# An antibody Fv against the PapG chaperone-binding domain-containing protein of *Escherichia coli*

Target: QATATSFLLYRRDIINEAKCSFDKPSYDIDHKNVSINDALANIAMAETNVKLTCTAPTDVKIKLSTPKTPNYNNSHFSVNLGNGWDSVISLDGYSYDEANLQNKYVTQSGRTIKIGSKLYGDVSKVKPGGINGSLVMTFDFQ

Starting antibody, heavy chain then light chain: VH: EVQLVQSGAEVKKPGESLKISCKGSGYTSTNSNMHWVRQAPGQRLEWMGSINMFNGVGAYNQKFKDRFVFSLDTSVSTAYLQISSLKAEDTAVYYCARDEFFWIAYWGQGTTVTVSS VL: DIQMTQSPSSVSASVGDRVTITCSASQGKFSAVNWYQQKPGKAPKLLIYHANTLASGVPSRFSGSGSGTDFTLTISSLQPEDFATYYCQYDGSYPPTFGGGTKLEIK

Here is the predicted structure of the unmutated complex.
């Protein structure tokens, strides 16, 4: 359980509340090979879809965290990727920091949540080379 | 509140140049992009490209790489679209639009460009 | 480039009607289609982003759905101010592309 790298389900109680689960223990967002110019122009993006399914219709609040302080204070939740790059994270195409976008209504049919990543960097600080980072997605019942 | 105010309408002849300005206000951050979108009369909207408002690096739709140049002056929060060697088919309304990083959220009022002899 | 095929090209409807407009993308991705409303002589206004999320301040009579290649915009009870042209936009890759538009006219 402590070895799960991307997504953890935490329930605050074990009573007859709706139960929810992600469809995979982890997900990858792969930018593949990206030109530095595309990344600096904010057009280097990648995404993955996460499916959350609940045993009954319920509202959840999505929470994101990441272990490393981002390289930039860009006012959006970001993941430090090394080499002077950050990944700016979106949920369903929206900045994670938008309060209303963290709340999701989920049913037995499930809810697909798109996790997007756009590369962000300052031309004076970025370096070529591999980039890698991680984030953890969890949810709280509302 | 976020506002984008574009320069006024232009009437030009083929072969001339023009430069449209788009001045923004009300932003709390520079980590967004200014997009340029064209709409010819009776036609659909066309994305021309965008410019990173922080570092000035542009990305162009291949369709618009030759005669169209994006630039910015961050000291006055203004982006520019320059069109050279104007052609009659450049007759259109040109919009600037600013994203919330991931989607276009705010639009300028448009600049009508008429290119005729 | 992803091509967006929007239909119908026009709709004639009355106040109170339910209207549905569709867009099909030439290739499928798990990605958003955004919807914009444009009135004559005005800039587009964002209604829906990421297929189904209402933009701030947009009335709840507007809704969006779809995934993969097929997307819809629905107006559940048409109001006088809704007569406009509607555009879908694919933004799951660059360049983002717009549909051909649907003109919604009063019957």
């Amino acid at each position: 359980q402590a070895t799960a790298t991307s997504f953890l389900l935490y329930r605050r109680d074990i009573i007859n509340e709706a139960k929810c689960s992600f469809d995979k223990p982890s997900y990858d967002i792969d930018h593949k090979n990206v030109s530095i110019n595309d990344a600096l122009a904010n057009i280097a993006m990648a995404e993955t879809n996460v499916k959350l399914t609940c045993t009954a219709p319920t509202d959840v609040k999505i929470k994101l965290s990441t272990p490393k302080t981002p390289n930039y204070n860009n006012s959006h939740f970001s993941v430090n990727l090394g080499n002077g790059w950050d990944s700016v994270i979106s949920l369903d195409g929206y900045s994670y920091d938008e309060a209303n976008l963290q709340n999701k209504y989920v049913t037995q049919s499930g809810r697909t949540i798109k996790i997007g990543s756009k590369l962000y960097g300052d031309v004076s600080k970025v370096k070529p080379g591999g980039i890698n980072g991680s984030l953890v997605m969890t949810f709280d019942f509302q | 509140e976020v506002q984008l105010v574009q320069s006024g309408a232009e009437v030009k002849k083929p072969g001339e140049s023009l430069k449209i300005s788009c001045k923004g206000s009300g932003y709390t951050s520079t980590n967004s992009n200014m997009h340029w979108v064209r709409q010819a009369p009776g036609q659909r909207l066309e994305w021309m490209g965008s410019i990173n408002m922080f570092n000035g690096v542009g990305a162009y739709n291949q369709k618009f790489k030759d005669r169209f140049v994006f630039s910015l002056d961050t000291s006055v929060s203004t982006a520019y679209l320059q069109i050279s060697s104007l052609k009659a088919e450049d007759t259109a309304v040109y919009y600037c639009a600013r994203d919330e990083f991931f989607w276009i959220a705010y639009w300028g009022q448009g600049t009508t460009v008429t290119v005729s002899s | 480039d992803i091509q967006m095929t929007q239909s119908p090209s026009s709709v004639s409807a009355s106040v109170g009607d339910r209207v549905t407009i569709t867009c099909s993308a030439s290739q499928g991705k798990f990605s958003a289609v955004n919807w914009y409303q444009q009135k004559p002589g005005k800039a587009p206004k964002l209604l829906i982003y990421h297929a189904n999320t209402l933009a701030s301040g947009v009335p709840s009579r507007f809704s969006g759905s779809g995934s993969g290649t097929d997307f819809t915009l629905t107006i559940s009870s048409l109001q006088p101010e809704d007569f406009a042209t509607y555009y879908c936009q694919y933004d799951g890759s660059y360049p983002p592309t717009f549909g051909g538009g649907t003109k919604l006219e009063i019957k």

All structures and binding outcomes described here came from computer models, and none was measured in a laboratory. Residues are numbered sequentially along each chain shown. Binder residues carry the prefix H: (heavy) or L: (light), and target residues carry none. Each round altered the parent sequence, meaning the best design so far.

## The CDR-H3 loop

The first round made the change H:Phe101Leu in CDR-H3. It was predicted to be strongly deleterious, so the starting design remained the parent sequence. In that parent, the Phe101 ring lay against Asn42, Val88, Lys118 and Tyr120, while its backbone hydrogen-bonded to Lys118. The model could not place the leucine variant with any confidence, so its contacts cannot be compared. Leucine is smaller and has no aromatic ring, which may have left this patch poorly filled.

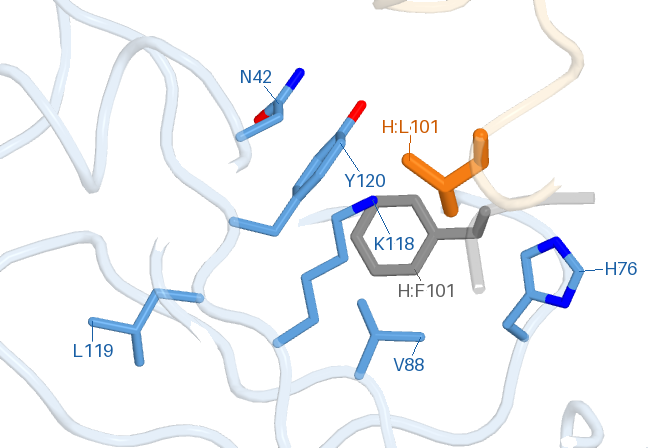
Close-up of H:Phe101Leu, with the old side chain in gray, the new one in orange and target residues in blue, including Asn42, Val88, Lys118 and Tyr120. These views use one predicted model apiece and draw its polar contacts as dashes; the text goes by what most predictions agree on, which may be fewer bonds.

The next round tested H:Glu100Asn, one position earlier in the same loop. The variant was expected to be a stronger binder and became the new parent sequence. Glu100 had sat close to Glu98 of the target, two negative charges near each other. Asparagine is neutral, and it made only a light touch on His76. Phe102 next door lost its packing on Val88 and Lys118, yet the prediction still improved. Relief from the repulsion between like charges is the likeliest reason.

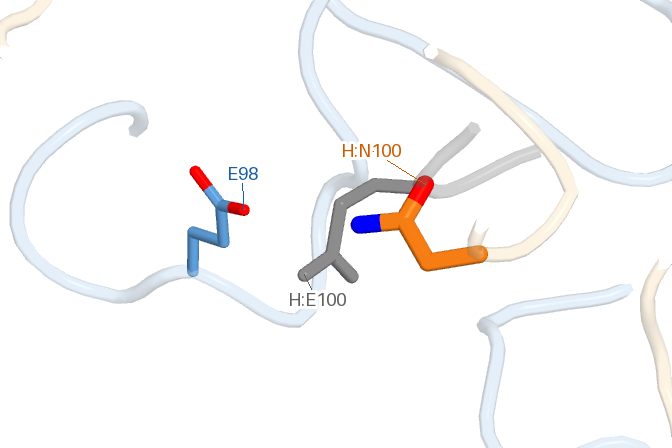
Close-up of H:Glu100Asn beside Glu98 of the target.

## CDR-H1, and Phe101 of CDR-H3

H:Ser32Tyr came next, in CDR-H1. It was predicted to be beneficial, and the tyrosine was carried forward. Ser32 had made no lasting contact with the target, whereas Tyr32 packed against His76. Nearby, the backbone of H:Asn31 gained a hydrogen bond to His76, and H:Phe54 now rested on Tyr72 and Tyr120. One contact was given up, a hydrogen bond from the backbone of H:Gly58 to Asn37. A large aromatic side chain probably suited this spot because it could reach a histidine that serine was too small to cover.

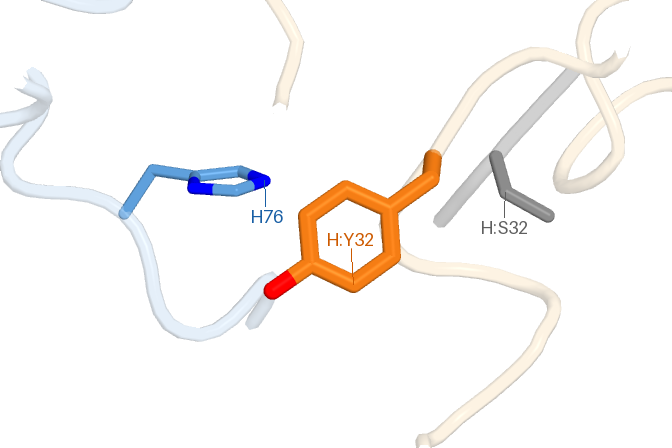
Close-up of H:Ser32Tyr and the target residue His76.

H:Phe101Leu was then tried in the improved parent sequence. The variant was expected to be a weaker binder, and Phe101 stayed. This time the model did place the leucine. It kept its packing on His76, Val88 and Tyr120, along with the backbone hydrogen bond to Lys118, but no longer packed on Asn42 or Lys118. Other contacts went too: the backbone hydrogen bond from H:Asn31 to His76, the packing of H:Tyr32 on His76, and the hydrogen bond from H:Asn52 to Asn42. As before, the smaller side chain seems to have covered less of the target.

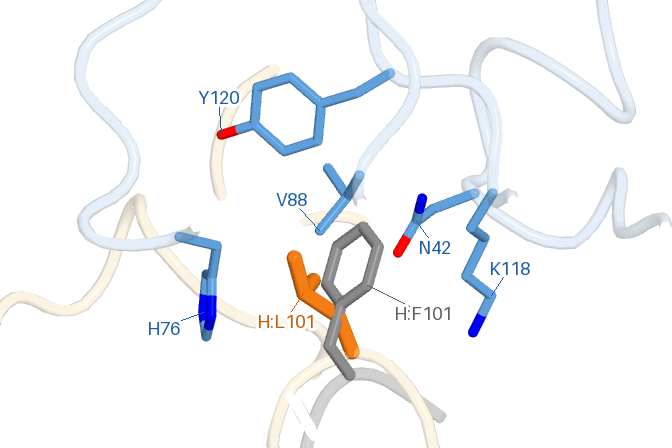
Close-up of H:Phe101Leu in the updated parent sequence, with Asn42, His76, Val88, Lys118 and Tyr120 of the target.

## CDR-H2 and CDR-L1

H:Gly58Ala added a single methyl group in CDR-H2. It was predicted to be neutral, and glycine was retained. Gly58 had only grazed Ala41, and the alanine did little more, lightly touching Asn37 and Ala41. So small an addition at the margin of the interface would be expected to matter little.

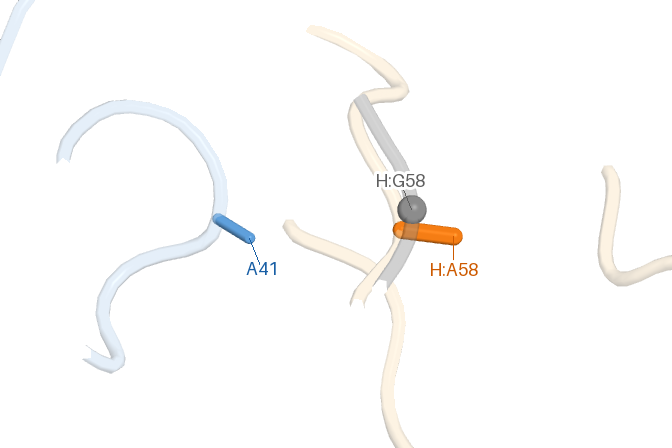
Close-up of H:Gly58Ala and the target residue Ala41.

On the light chain, L:Ser31Lys placed a positive charge in CDR-L1. This change, too, was predicted to make no real difference, so the parent sequence was unchanged. Neither the serine nor the lysine held a steady contact with the target. Elsewhere, H:Asn52 gained packing on Asn42 and H:Phe102 gained packing on Gly93, with no predicted benefit. A side chain that does not engage the target has little obvious means of altering binding, which fits the result.

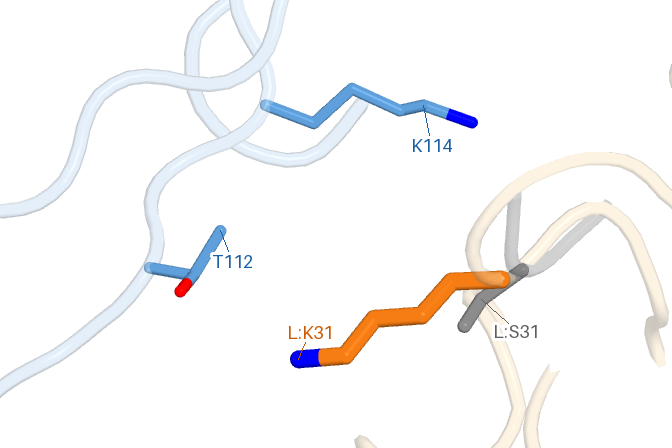
Close-up of L:Ser31Lys near Thr112 and Lys114 of the target.

Back in CDR-H2, H:Asn52Gly removed a whole side chain. It was predicted to be strongly deleterious and was not kept. The Asn52 side chain had hydrogen-bonded to the backbone of Leu40 and to Asn42, and had packed on Ala41. Glycine merely brushed Asn42. The hydrogen bond from H:Asn33 to Asn42 disappeared as well, as did the packing of H:Phe54 on Tyr72 and Asp122. Glycine has no side chain with which to form hydrogen bonds, and that loss probably accounts for much of the decline.

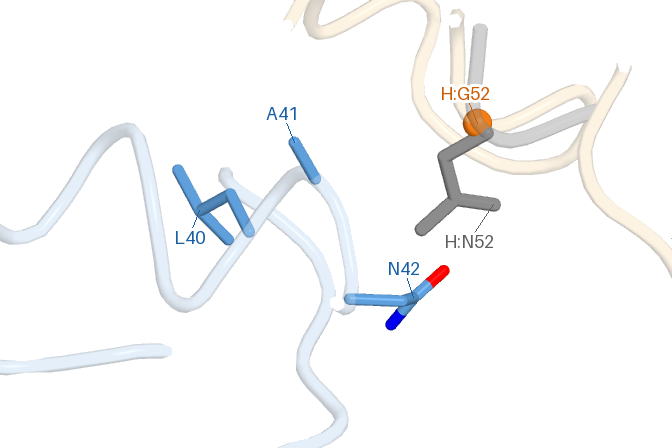
Close-up of H:Asn52Gly with Leu40, Ala41 and Asn42 of the target.

## Phe102 of CDR-H3 and Asn52 of CDR-H2

The following round swapped an aromatic ring for a positive charge, H:Phe102Arg. The variant was expected to be a weaker binder, and the parent sequence stood. Phe102 had packed on Val88, Ile89, Ser90, Ser95 and Lys118. Arginine turned instead to Met45 and formed a salt bridge with Glu47, and the whole pose shifted. H:Asn31 and H:Asn33 picked up new contacts, but H:Phe101 lost its packing on Asn42 and His76. The new salt bridge apparently did not repay the loss of a nonpolar ring from a patch that includes Val88 and Ile89.

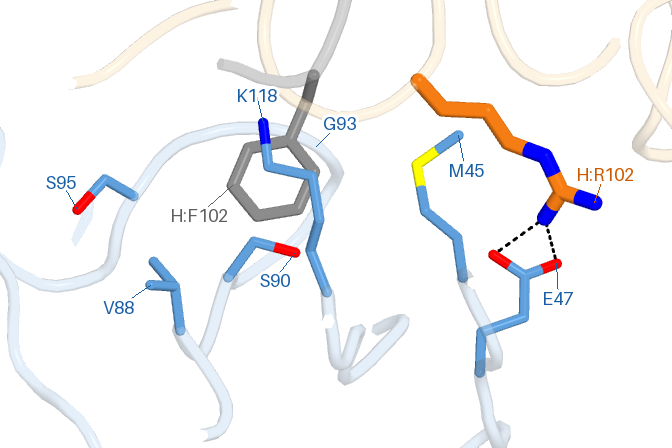
Close-up of H:Phe102Arg with Met45, Glu47, Val88, Ser90, Gly93, Ser95 and Lys118 of the target.

H:Asn52His returned to CDR-H2. It was predicted to be strongly deleterious, and asparagine stayed. The parent's Asn52 still held the hydrogen bonds to the Leu40 backbone and to Asn42, together with the packing on Ala41. The histidine variant had no reliably modelled position, so what replaced those contacts is unknown. Histidine is polar but bulkier than asparagine, so polarity alone may not be enough here.

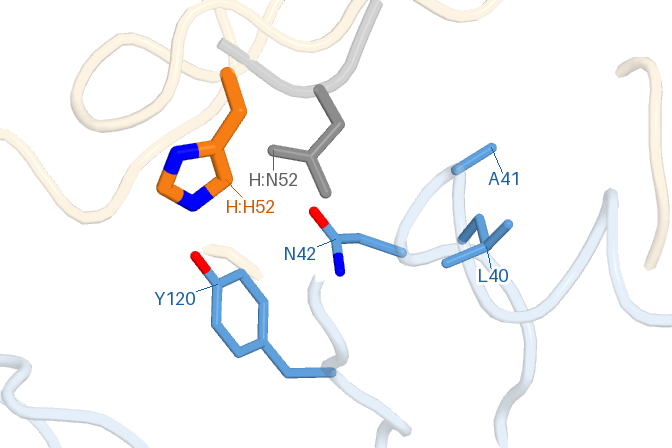
Close-up of H:Asn52His with Leu40, Ala41, Asn42 and Tyr120 of the target.

H:Phe102Trp exchanged one aromatic side chain for a larger one. It was predicted to be neutral, and phenylalanine remained in the parent sequence. Tryptophan kept every target residue that Phe102 had packed on, then added Tyr94 and Ser117 and a hydrogen bond to Ser95. The aromatic, largely nonpolar character of the position was preserved, which may be why nothing was lost. Why the extra contacts brought no predicted gain is not clear from the model.

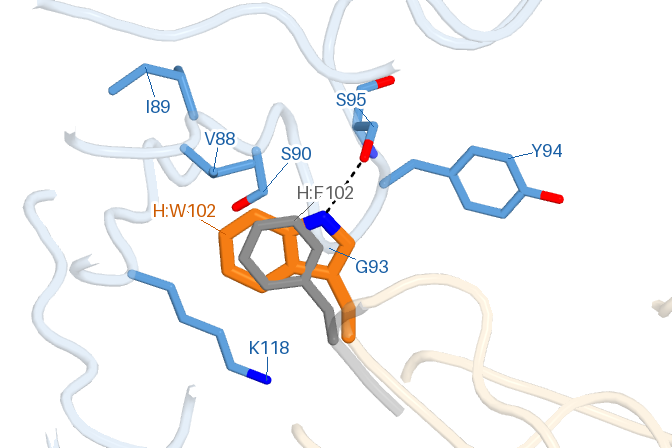
Close-up of H:Phe102Trp with Val88, Ile89, Ser90, Gly93, Tyr94, Ser95 and Lys118 of the target.

## Trp103 of CDR-H3 and the light-chain loops

H:Trp103Pro replaced a large aromatic residue with a compact one. It was predicted to be beneficial, and proline entered the parent sequence. Trp103 had packed on Gly93 and Tyr94, while Pro103 kept only Tyr94. Its neighbors took up more of the work: H:Asn100 packed on Tyr94, L:Tyr49 packed on Gly93, and the H:Asn31 side chain hydrogen-bonded to the backbone of Asn74. Perhaps the smaller residue left room for these other side chains to approach.

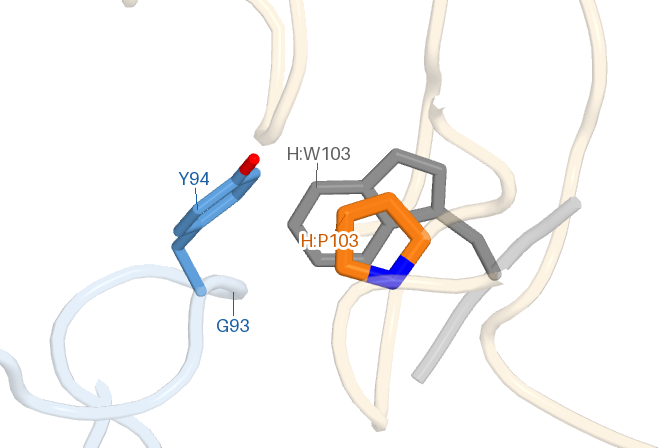
Close-up of H:Trp103Pro with Gly93 and Tyr94 of the target.

In CDR-L3, L:Tyr94Arg was tested. The variant was expected to be a much weaker binder, and the tyrosine was kept. L:Tyr94 had packed on Ile43 and Met45 and hydrogen-bonded to Lys118, but the arginine made only slight contact with Ile43. H:Phe102 also moved its packing from Val88 and Ser95 toward Met45. A positive charge is a poor match for a site near Lys118, and this, along with the lost aromatic packing, is a plausible cause.

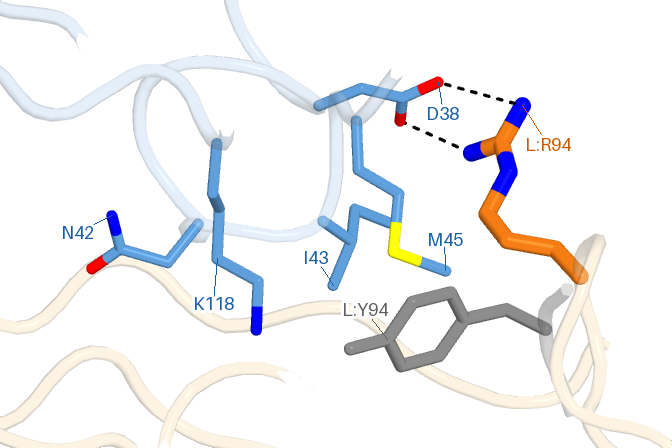
Close-up of L:Tyr94Arg with Asp38, Asn42, Ile43, Met45 and Lys118 of the target.

L:Ala32Tyr enlarged a small residue in CDR-L1. It was predicted to be neutral, so alanine stayed. Ala32 had made only a glancing contact with Lys114. The tyrosine packed on both Glu47 and Lys114 and hydrogen-bonded to Glu47, yet no gain was predicted. The contacts alone do not explain why.

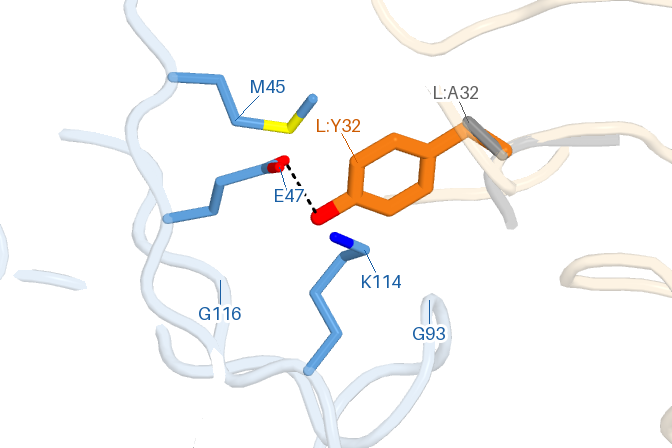
Close-up of L:Ala32Tyr with Met45, Glu47, Lys114 and Gly116 of the target.

## Gly58 of CDR-H2

H:Gly58Trp put the largest natural side chain where the smallest had been. It was predicted to be strongly deleterious, and glycine was retained. The listed contact hardly changed, since both residues only skimmed Ala41, so the contacts do not account for the size of the drop. Tryptophan's bulk, too great for the space available, is one possible reason.

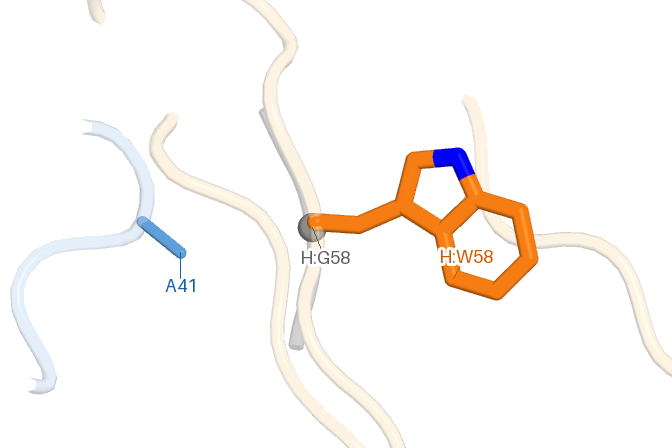
Close-up of H:Gly58Trp and the target residue Ala41.

## What this target wants from a binder

The best design combined H:Ser32Tyr, H:Glu100Asn and H:Trp103Pro, and was expected to be a far stronger binder than the starting antibody.

Final antibody, heavy chain then light chain: VH: EVQLVQSGAEVKKPGESLKISCKGSGYTSTNYNMHWVRQAPGQRLEWMGSINMFNGVGAYNQKFKDRFVFSLDTSVSTAYLQISSLKAEDTAVYYCARDNFFPIAYWGQGTTVTVSS VL: DIQMTQSPSSVSASVGDRVTITCSASQGKFSAVNWYQQKPGKAPKLLIYHANTLASGVPSRFSGSGSGTDFTLTISSLQPEDFATYYCQYDGSYPPTFGGGTKLEIK

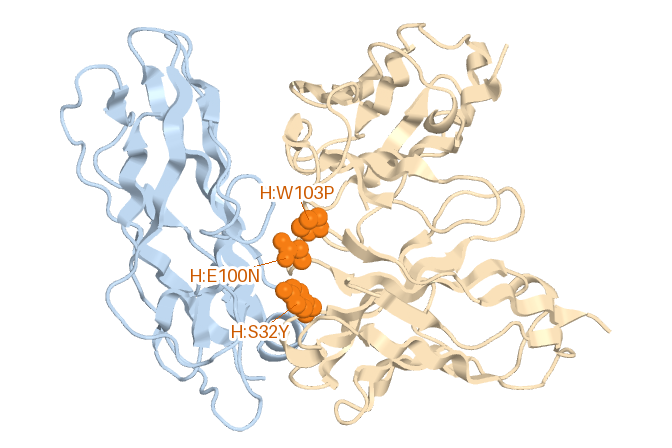
The whole final complex, with the target in pale blue, the binder in pale orange and the side chains that differ from the start as orange spheres.

The predictions favor an aromatic core in CDR-H3. Position H:101 wants phenylalanine against Asn42, His76, Val88, Lys118 and Tyr120, as leucine was disfavored in both parent sequences. Position H:102 accepted phenylalanine or tryptophan beside Val88 and Ile89, but not arginine.

Around that core, H:52 calls for asparagine, whose side chain hydrogen-bonds to Asn42 and to the Leu40 backbone; neither glycine nor histidine was tolerated. L:94 favors tyrosine, which packs on Ile43 and Met45 and hydrogen-bonds to Lys118, over arginine. At H:32, tyrosine was preferred to serine, probably for its reach to His76.

Two positions favor restraint. At H:100, neutral asparagine was preferred to glutamate, so negative charge near Glu98 is best avoided. At H:103, compact proline was preferred to tryptophan, although the reason is less certain. H:58 tolerated alanine but not tryptophan, so it should stay small.

Added contacts did not guarantee a better prediction, as L:Ala32Tyr and H:Phe102Trp showed. For this target, the predictions favor keeping the aromatic core and the asparagine hydrogen bonds intact, then removing clashes of charge and reaching exposed aromatic residues such as His76.